# Reading a nanobody's interface with a mycobacterial amidase

The surface this nanobody covers is made of loops. It belongs to an amidase from Mycobacterium sp. 852002-40037_SCH5390672, whose sequence here may represent just one domain. Acidic side chains lie in the patch alongside prolines, a histidine and several hydrophobic residues.

Target sequence: MLRKQPAAVLAVSVLLLAACSQSRPVATTAAPTTAMSTAPAAPVHGNQVAIDGFAFEPASVTVAAGTTVTWTNRDEEPHTVAASDGSFHSPGMGTGATFAHTFSTAGTFDYVCSIHPMMRGTVVVTG

Starting nanobody: QVQLVESGGGSVQAGGSLRLSCAASGSTSSVNVYGWFRQAPGKEREGVAALYPAYDFTYYADSVKGRFTVSLDNAKNTVYLQMNSLKPEDTALYYCAAVDSSGGRVNRVSSYDYWGQGTQVTVSA

Predicted starting complex, target first:
Amino acid sequence: MLRKQPAAVLAVSVLLLAACSQSRPVATTAAPTTAMSTAPAAPVHGNQVAIDGFAFEPASVTVAAGTTVTWTNRDEEPHTVAASDGSFHSPGMGTGATFAHTFSTAGTFDYVCSIHPMMRGTVVVTG
Amino acid sequence: QVQLVESGGGSVQAGGSLRLSCAASGSTSSVNVYGWFRQAPGKEREGVAALYPAYDFTYYADSVKGRFTVSLDNAKNTVYLQMNSLKPEDTALYYCAAVDSSGGRVNRVSSYDYWGQGTQVTVSA
């Protein structure tokens, strides 16, 4: 007669290890290759900002007063460009959408994605 | 603090339509993203559609674009998935999901904190 013996294992069940994932990402100690950073930075044109990987690239751009800055969303998720002082706010931007704003007054303009507020950027406008 | 209850599943022949409902309750005004996921037998749960209420933005997996539509009725706190031109490969258990934080990748299970129990959709040839 075969008996299922129980008990002894209950305590081990919780492979909660997921939380402290020992799963080291497959660390390739190889020098960083452009292939791994598939979206290093959008070509920097001084007045263009890419939204990619939940980040504004470049995070800081410096332009002269009168310059129009253009944002382009490369993520599948929607994003916005929302000035912290309220002076500009894009609509929701789907993949490939652009938003442009002309900066006529010198100053420093911090902004975020209002959907993902940890995404931060800055436009420095020189007079 | 968000509860989700799906309904509207059933059996339909290929080419048919079904509308799934996800009744949301609790702190629904805090929800930033609603998602629809599905899990076919023997497969991983996969993202199907999502909706960002504050921006009326929608996401669709390539396999369902043009056939499925996600929408929200704010008055009823109910998310819908309208499924048209159904195919046998759409057969799956369909789940509603939600998150009240900023979220992450829209089609990732780990981006969502609240889940319903699922409703079965079966599409026969």

Numbering runs sequentially along each chain, without an antibody scheme. The binder's CDR2 initially reaches the target's Glu76, Pro78, Gly94, Ser114 and Ile115, while CDR3 meets Phe54, Asp75, Glu77 and His116.

Every structure and binding outcome here is a prediction, with no experimental measurement behind it. Each variant carries substitutions in the best binder so far, the incumbent, and is compared with it.

## 1. Gly103Pro

In this model, Gly103Pro appears to leave the binder better at binding the target. The CDR3 glycine has no steady contact, whereas proline rests against the target's Ile115 and His116 and makes a backbone hydrogen bond to His116. The binder's Ser102 loosens its contact with that histidine. Proline probably supplies both a nonpolar surface and a stiffer loop. This variant becomes the incumbent.

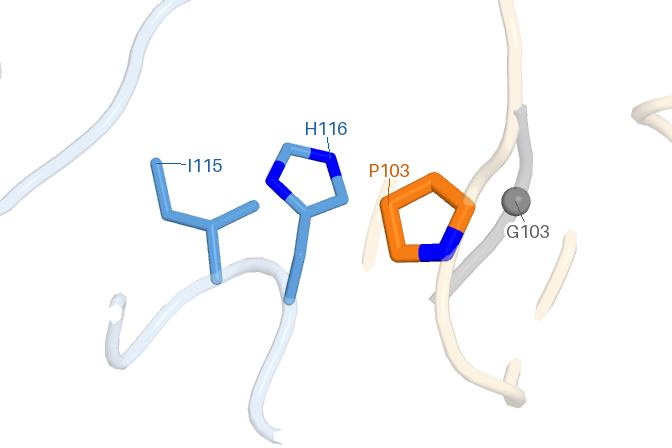
Gly103Pro beside the target's Ile115 and His116, with the old side chain in gray, the new in orange and target residues in blue. Throughout, dashed lines are the polar contacts of just the one model drawn; the discussion ignores those that don't recur across predictions.

## 2. Tyr52Val and Phe57Leu

With Tyr52Val and Phe57Leu, the predicted association seems to deteriorate sharply. Both CDR2 rings lie against the target's Pro78 in the incumbent, and Phe57 also covers Gly94. With smaller aliphatic replacements, the binder cannot be placed reliably. Losing aromatic contact with proline may matter, but the pair does not separate the two effects.

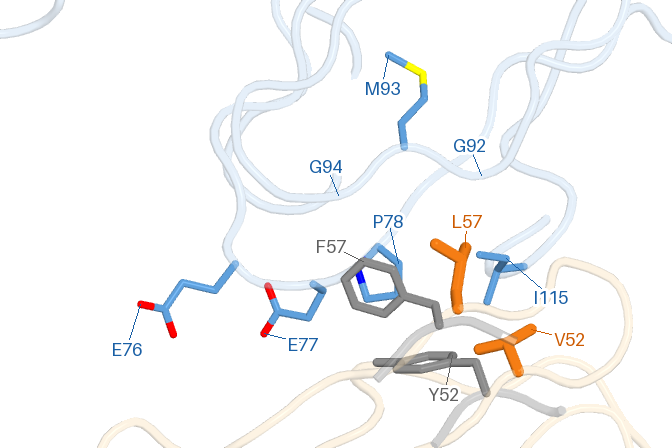
Tyr52Val and Phe57Leu near the target's Pro78, Gly94 and Ile115.

## 3. Tyr59Lys

The computed outcome of Tyr59Lys is a loss of binding. In CDR2, tyrosine only grazes the target's Glu76. Lysine lies against that residue and hydrogen-bonds to its backbone, but the binder's Val106 loses its packing with Glu77. The new contact may not repay that loss, and the positive charge finds no salt bridge. Tyr59 stays.

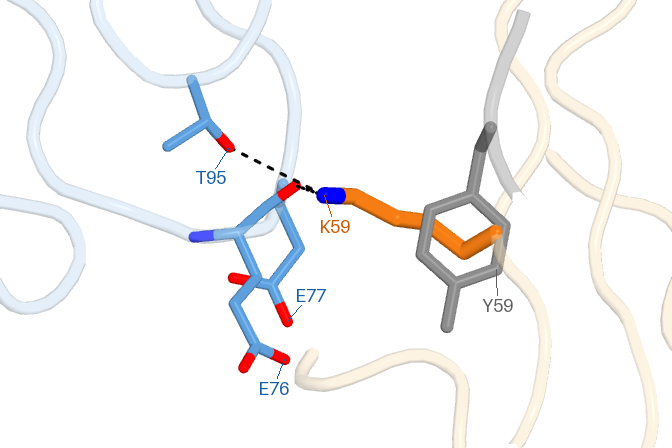
Tyr59Lys with the target's Glu76, Glu77 and Thr95.

## 4. Pro103Ala

Pro103Ala appears to leave the modelled binder far worse at binding. Proline's contacts with the target's Ile115 and His116 give way to an uncertain placement. Alanine lacks the ring's surface and backbone restraint, although so does the original glycine, so this only partly explains the drop.

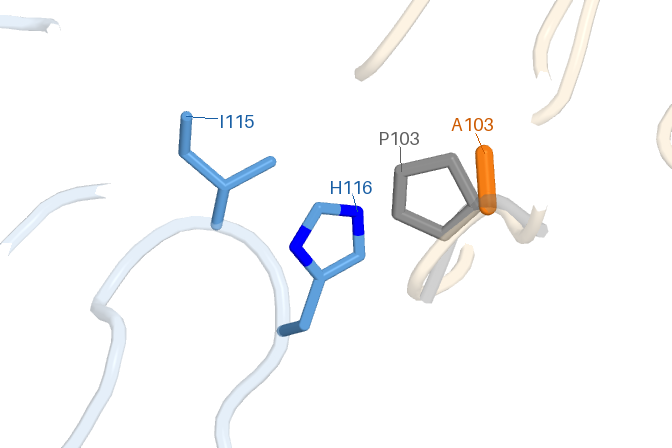
Pro103Ala, overlaid on the earlier pose, with the target's Ile115 and His116.

## 5. Pro103Arg

With Pro103Arg, the modelled association seems to weaken. The binder shifts, and arginine merely brushes the target's His116 and Met118. The binder's Ser102 gains a hydrogen bond to His116, but its Arg105 and Val106 lose their packing with the target's Phe54 and Glu77, respectively. A long, charged side chain seems a poor stand-in for the compact ring, which stays.

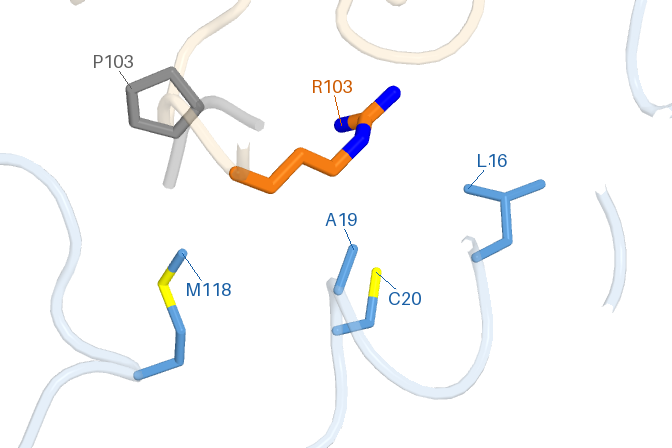
Pro103Arg, with the old binder overlaid on the new pose, near the target's Leu16, Ala19, Cys20 and Met118.

## 6. Ser102Gly

The predicted outcome of Ser102Gly is a large loss of binding. This CDR3 serine only skims the target's Ile115, His116 and Pro117, yet with glycine no dependable complex emerges. Such light contacts hardly explain the result; extra loop flexibility is one possibility.

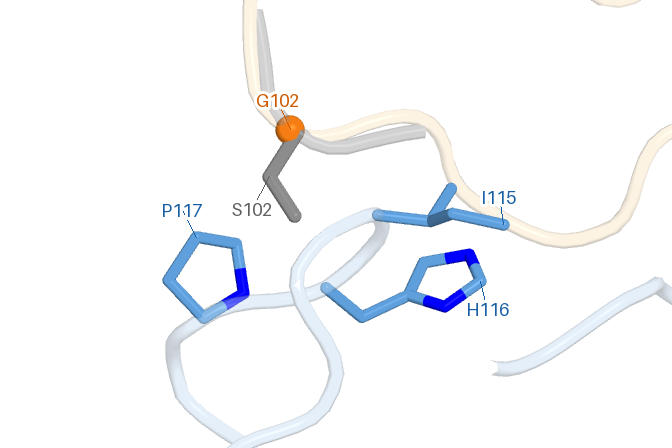
Ser102Gly, overlaid on the earlier pose, with the target's Ile115, His116 and Pro117.

## 7. Ser102Trp

In this model, Ser102Trp appears to leave the binder worse at binding. Tryptophan replaces serine's glancing contacts with real packing against the target's Pro117 and Met118. That gain does not account for the decline, though the bulky ring may be awkward to accommodate. The incumbent is unchanged.

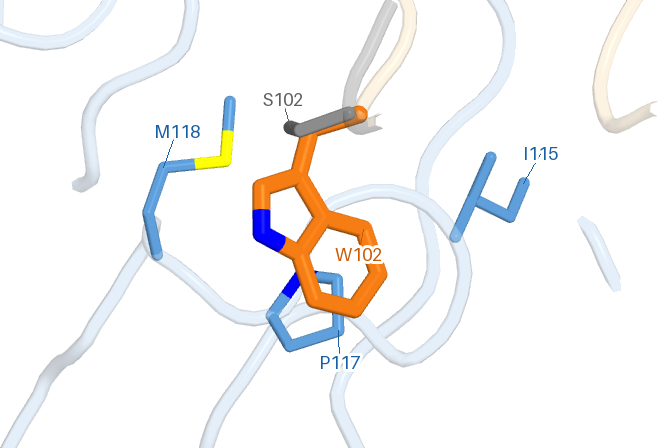
Ser102Trp, with the old binder overlaid on the new pose, beside the target's Ile115, Pro117 and Met118.

## 8. Arg105Met

With Arg105Met, the computed association seems to deteriorate severely. The CDR3 arginine lies against the target's Phe54 and forms salt bridges with Asp75 and Glu77. With methionine, the binder's position is unresolved. Methionine offers a long nonpolar chain but cannot pair with acids, which suggests that the charge matters.

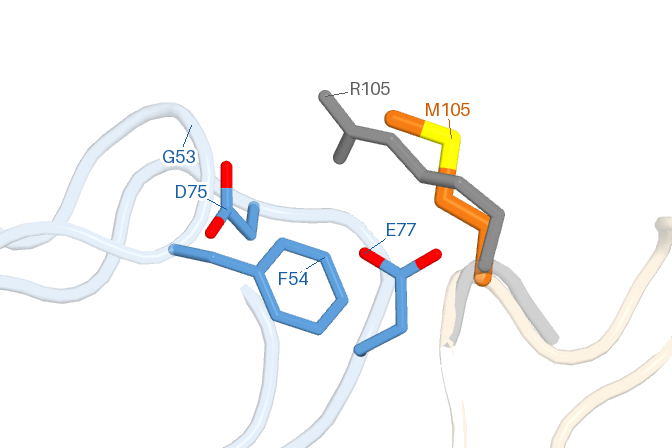
Arg105Met, overlaid on the earlier pose, among the target's Phe54, Asp75 and Glu77.

## 9. Phe57Trp

The modelled outcome of Phe57Trp is a steep loss of binding. Phenylalanine fits against the target's Pro78 and Gly94, while the tryptophan variant has no trustworthy placement. The larger ring may crowd a spot where the target's backbone comes close.

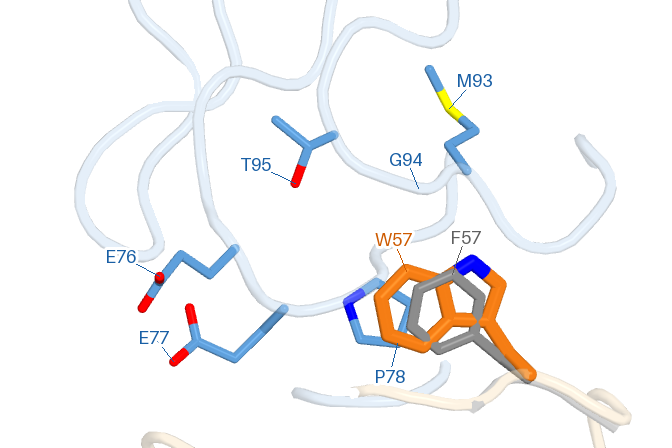
Phe57Trp, overlaid on the earlier pose, near the target's Pro78, Met93 and Gly94.

## 10. Phe57His

Phe57His is predicted to leave the binder much worse at binding. Histidine puts a smaller, more polar ring where phenylalanine meets the target's Pro78 and Gly94, and the complex becomes uncertain. Crowding is an unlikely explanation here, and aromatic character alone seems insufficient.

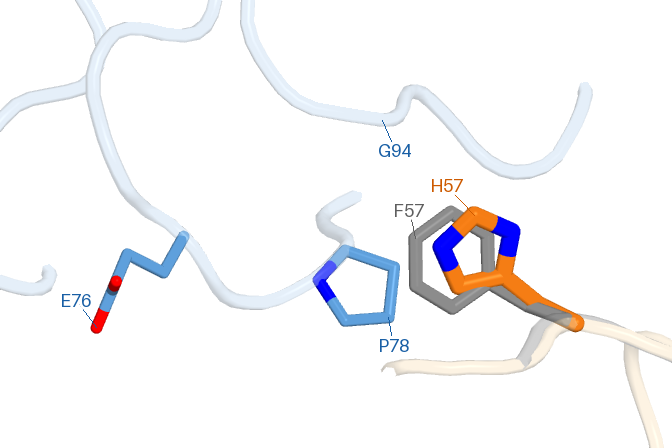
Phe57His, overlaid on the earlier pose, with the target's Glu76, Pro78 and Gly94.

## 11. Tyr52Ile

With Tyr52Ile, the predicted association seems to fall off sharply. Tyrosine lies against the target's Pro78, but isoleucine yields no convincing arrangement of the two proteins. The branched side chain remains hydrophobic, yet probably lacks the reach and flat face needed here.

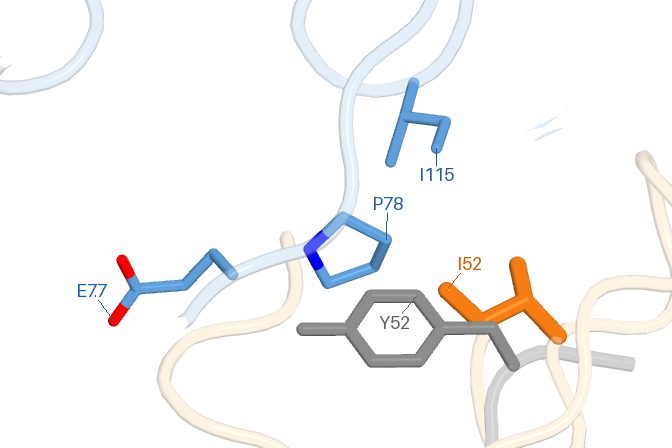
Tyr52Ile near the target's Glu77, Pro78 and Ile115.

## 12. Tyr52Leu

The computed outcome of Tyr52Leu is a major loss of binding. Again the tyrosine's contact with the target's Pro78 gives way to an unreliable placement. Moving the branch point does not help, which points to something specific to tyrosine, perhaps its ring. Tyr52 stays.

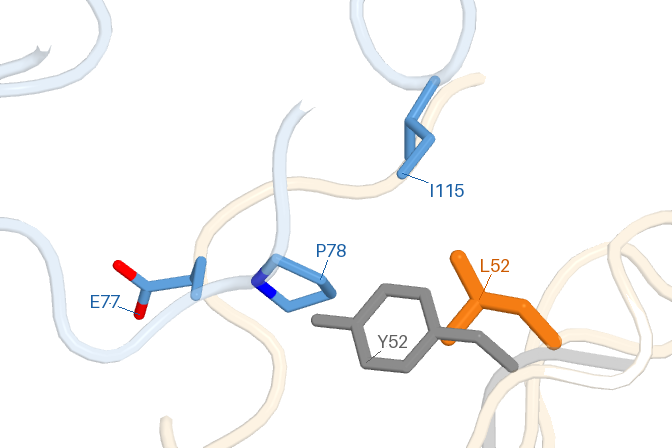
Tyr52Leu near the target's Glu77, Pro78 and Ile115.

## 13. Tyr55Trp and Phe57Asn

In this model, Tyr55Trp and Phe57Asn appear to leave the binder better at binding. Tyr55, in CDR2, touches the target's Thr80 and Ile115 and hydrogen-bonds to Ser114. Tryptophan keeps the bond and the Ile115 contact, trading Thr80 for packing against Ser114. The binder's Asn57 still meets the target's Pro78, but now touches Gly92 instead of Gly94.

Position 57 can therefore do without a ring, at least alongside Trp55. Neither substitution is tested alone, so the credit is shared, and both enter the incumbent.

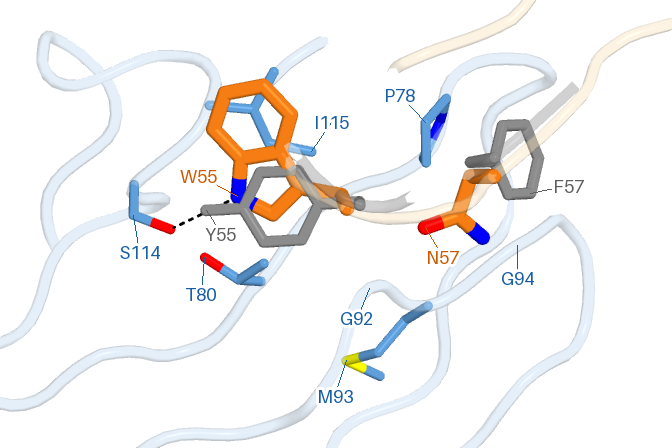
Tyr55Trp and Phe57Asn with the target's Pro78, Thr80, Gly92, Gly94, Ser114 and Ile115.

## 14. Tyr59Asn

With Tyr59Asn, the modelled association seems to improve. Tyrosine's packing against the target's Glu76 is replaced by a hydrogen bond to that residue's backbone. Lysine made such a bond too, in an earlier incumbent, so the bond alone is not enough. The short, neutral amide may provide it with less disturbance nearby. Asn59 is carried forward.

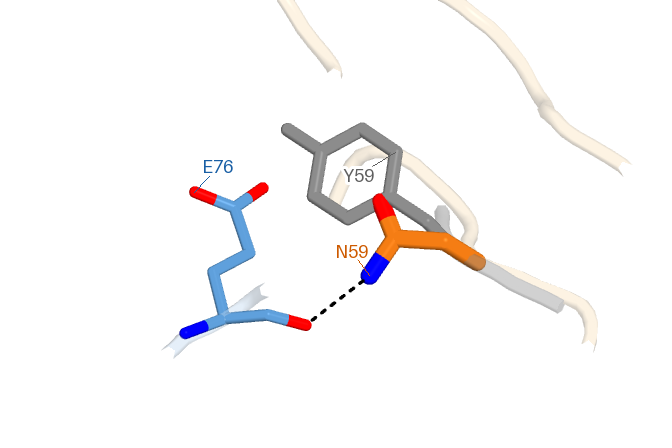
Tyr59Asn beside the target's Glu76.

## 15. Gly104Leu

The predicted outcome of Gly104Leu is a heavy loss of binding. The CDR3 glycine lightly touches the target's Phe54 and Glu77, and with leucine the binder finds no clear position. There may be little room for a side chain, or the loop may need backbone angles that glycine adopts easily.

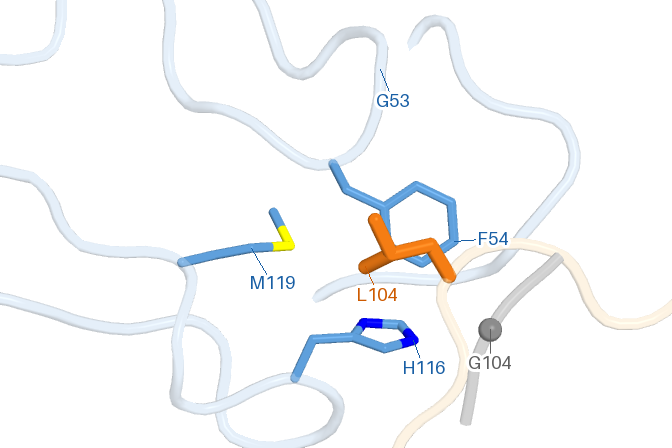
Gly104Leu, overlaid on the earlier pose, near the target's Gly53, Phe54, His116 and Met119.

## 16. Asn59Asp and Pro103Ile

Together, Asn59Asp and Pro103Ile appear to leave the modelled binder far worse at binding, with no reliable placement. Aspartate lacks the side-chain donor that asparagine can offer the backbone of the target's Glu76, and brings negative charge near an acid. Isoleucine removes the ring that meets the target's Ile115 and His116. Either or both could be responsible, and neither is kept.

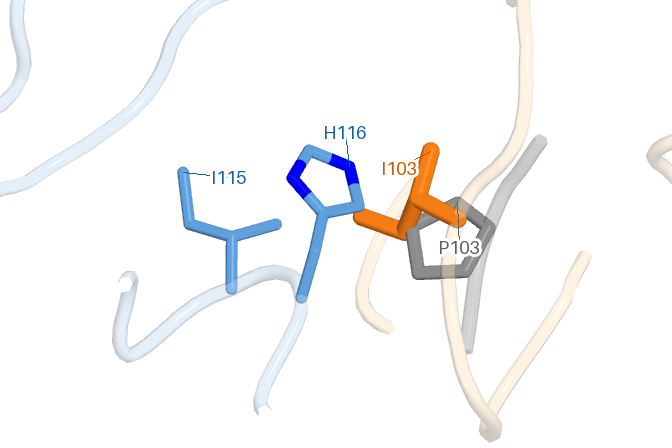
Pro103Ile beside the target's Ile115 and His116.

## 17. Asn107Ile

With Asn107Ile, the computed association seems to deteriorate greatly. This CDR3 asparagine makes only faint contact with the target's Glu76, yet the isoleucine variant cannot be positioned with confidence. The contacts do not explain this, though asparagine may help shape the loop.

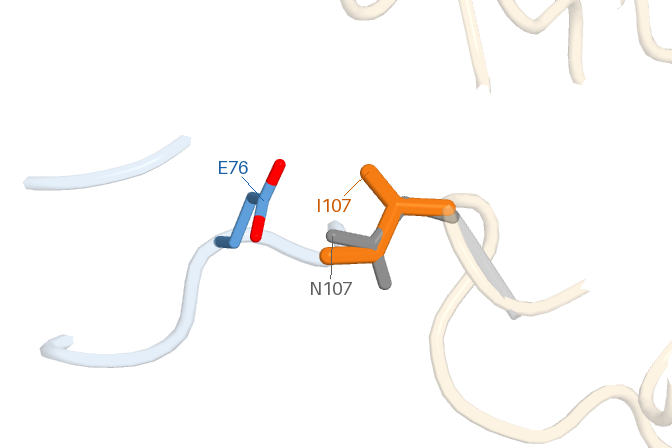
Asn107Ile, overlaid on the earlier pose, beside the target's Glu76.

## 18. Ser102Thr

The modelled outcome of Ser102Thr is a gain in binding. Where serine skims the target's Ile115, His116 and Pro117, threonine settles against His116 and Met118. It keeps the hydroxyl and adds a methyl group, plausibly filling space and steadying the loop without tryptophan's bulk. Thr102 joins the incumbent.

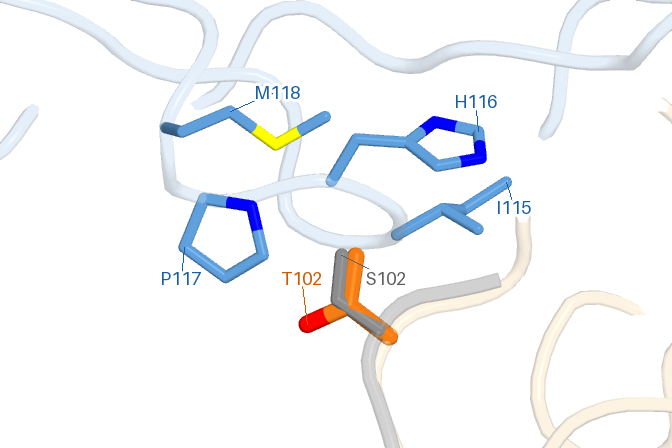
Ser102Thr with the target's Ile115, His116, Pro117 and Met118.

## What this target wants from a binder

The best design carries Tyr55Trp, Phe57Asn, Tyr59Asn, Ser102Thr and Gly103Pro. It is predicted to bind far better than the starting nanobody, with a confidently modelled interface.

Final nanobody: QVQLVESGGGSVQAGGSLRLSCAASGSTSSVNVYGWFRQAPGKEREGVAALYPAWDNTNYADSVKGRFTVSLDNAKNTVYLQMNSLKPEDTALYYCAAVDSTPGRVNRVSSYDYWGQGTQVTVSA

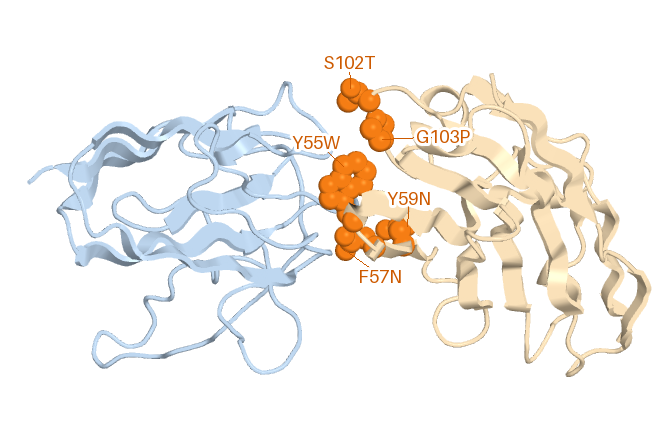
The final complex, with the target in pale blue, the binder in pale orange and side chains that differ from the start as orange spheres.

In CDR2, the predictions favor Tyr52 against the target's Pro78 and Ile115. They also favor Trp55 and Asn57 as a pair, the first packing and hydrogen-bonding at the target's Ser114 and touching Ile115, the second meeting Pro78 and Gly92. Binder position 59 does best with a short, neutral donor to the backbone of the target's Glu76.

In CDR3, they favor a small, branched Thr102 against the target's His116 and Met118, followed by a rigid Pro103 against Ile115 and His116. The binder's Arg105 supplies a long, positive side chain that lies against the target's Phe54 and, in the final model, forms a salt bridge with Glu77. Val106, never varied, holds that same glutamate through packing and a backbone hydrogen bond.

The predictions argue against aliphatic replacements for the binder's Tyr52, swapping Phe57 alone for tryptophan or histidine, lysine at 59, glycine or tryptophan at 102, replacing Pro103, and removing the charge at 105. They also favor keeping Gly104 and Asn107: both make little contact, yet a branched hydrophobic side chain at either position brings a large predicted loss.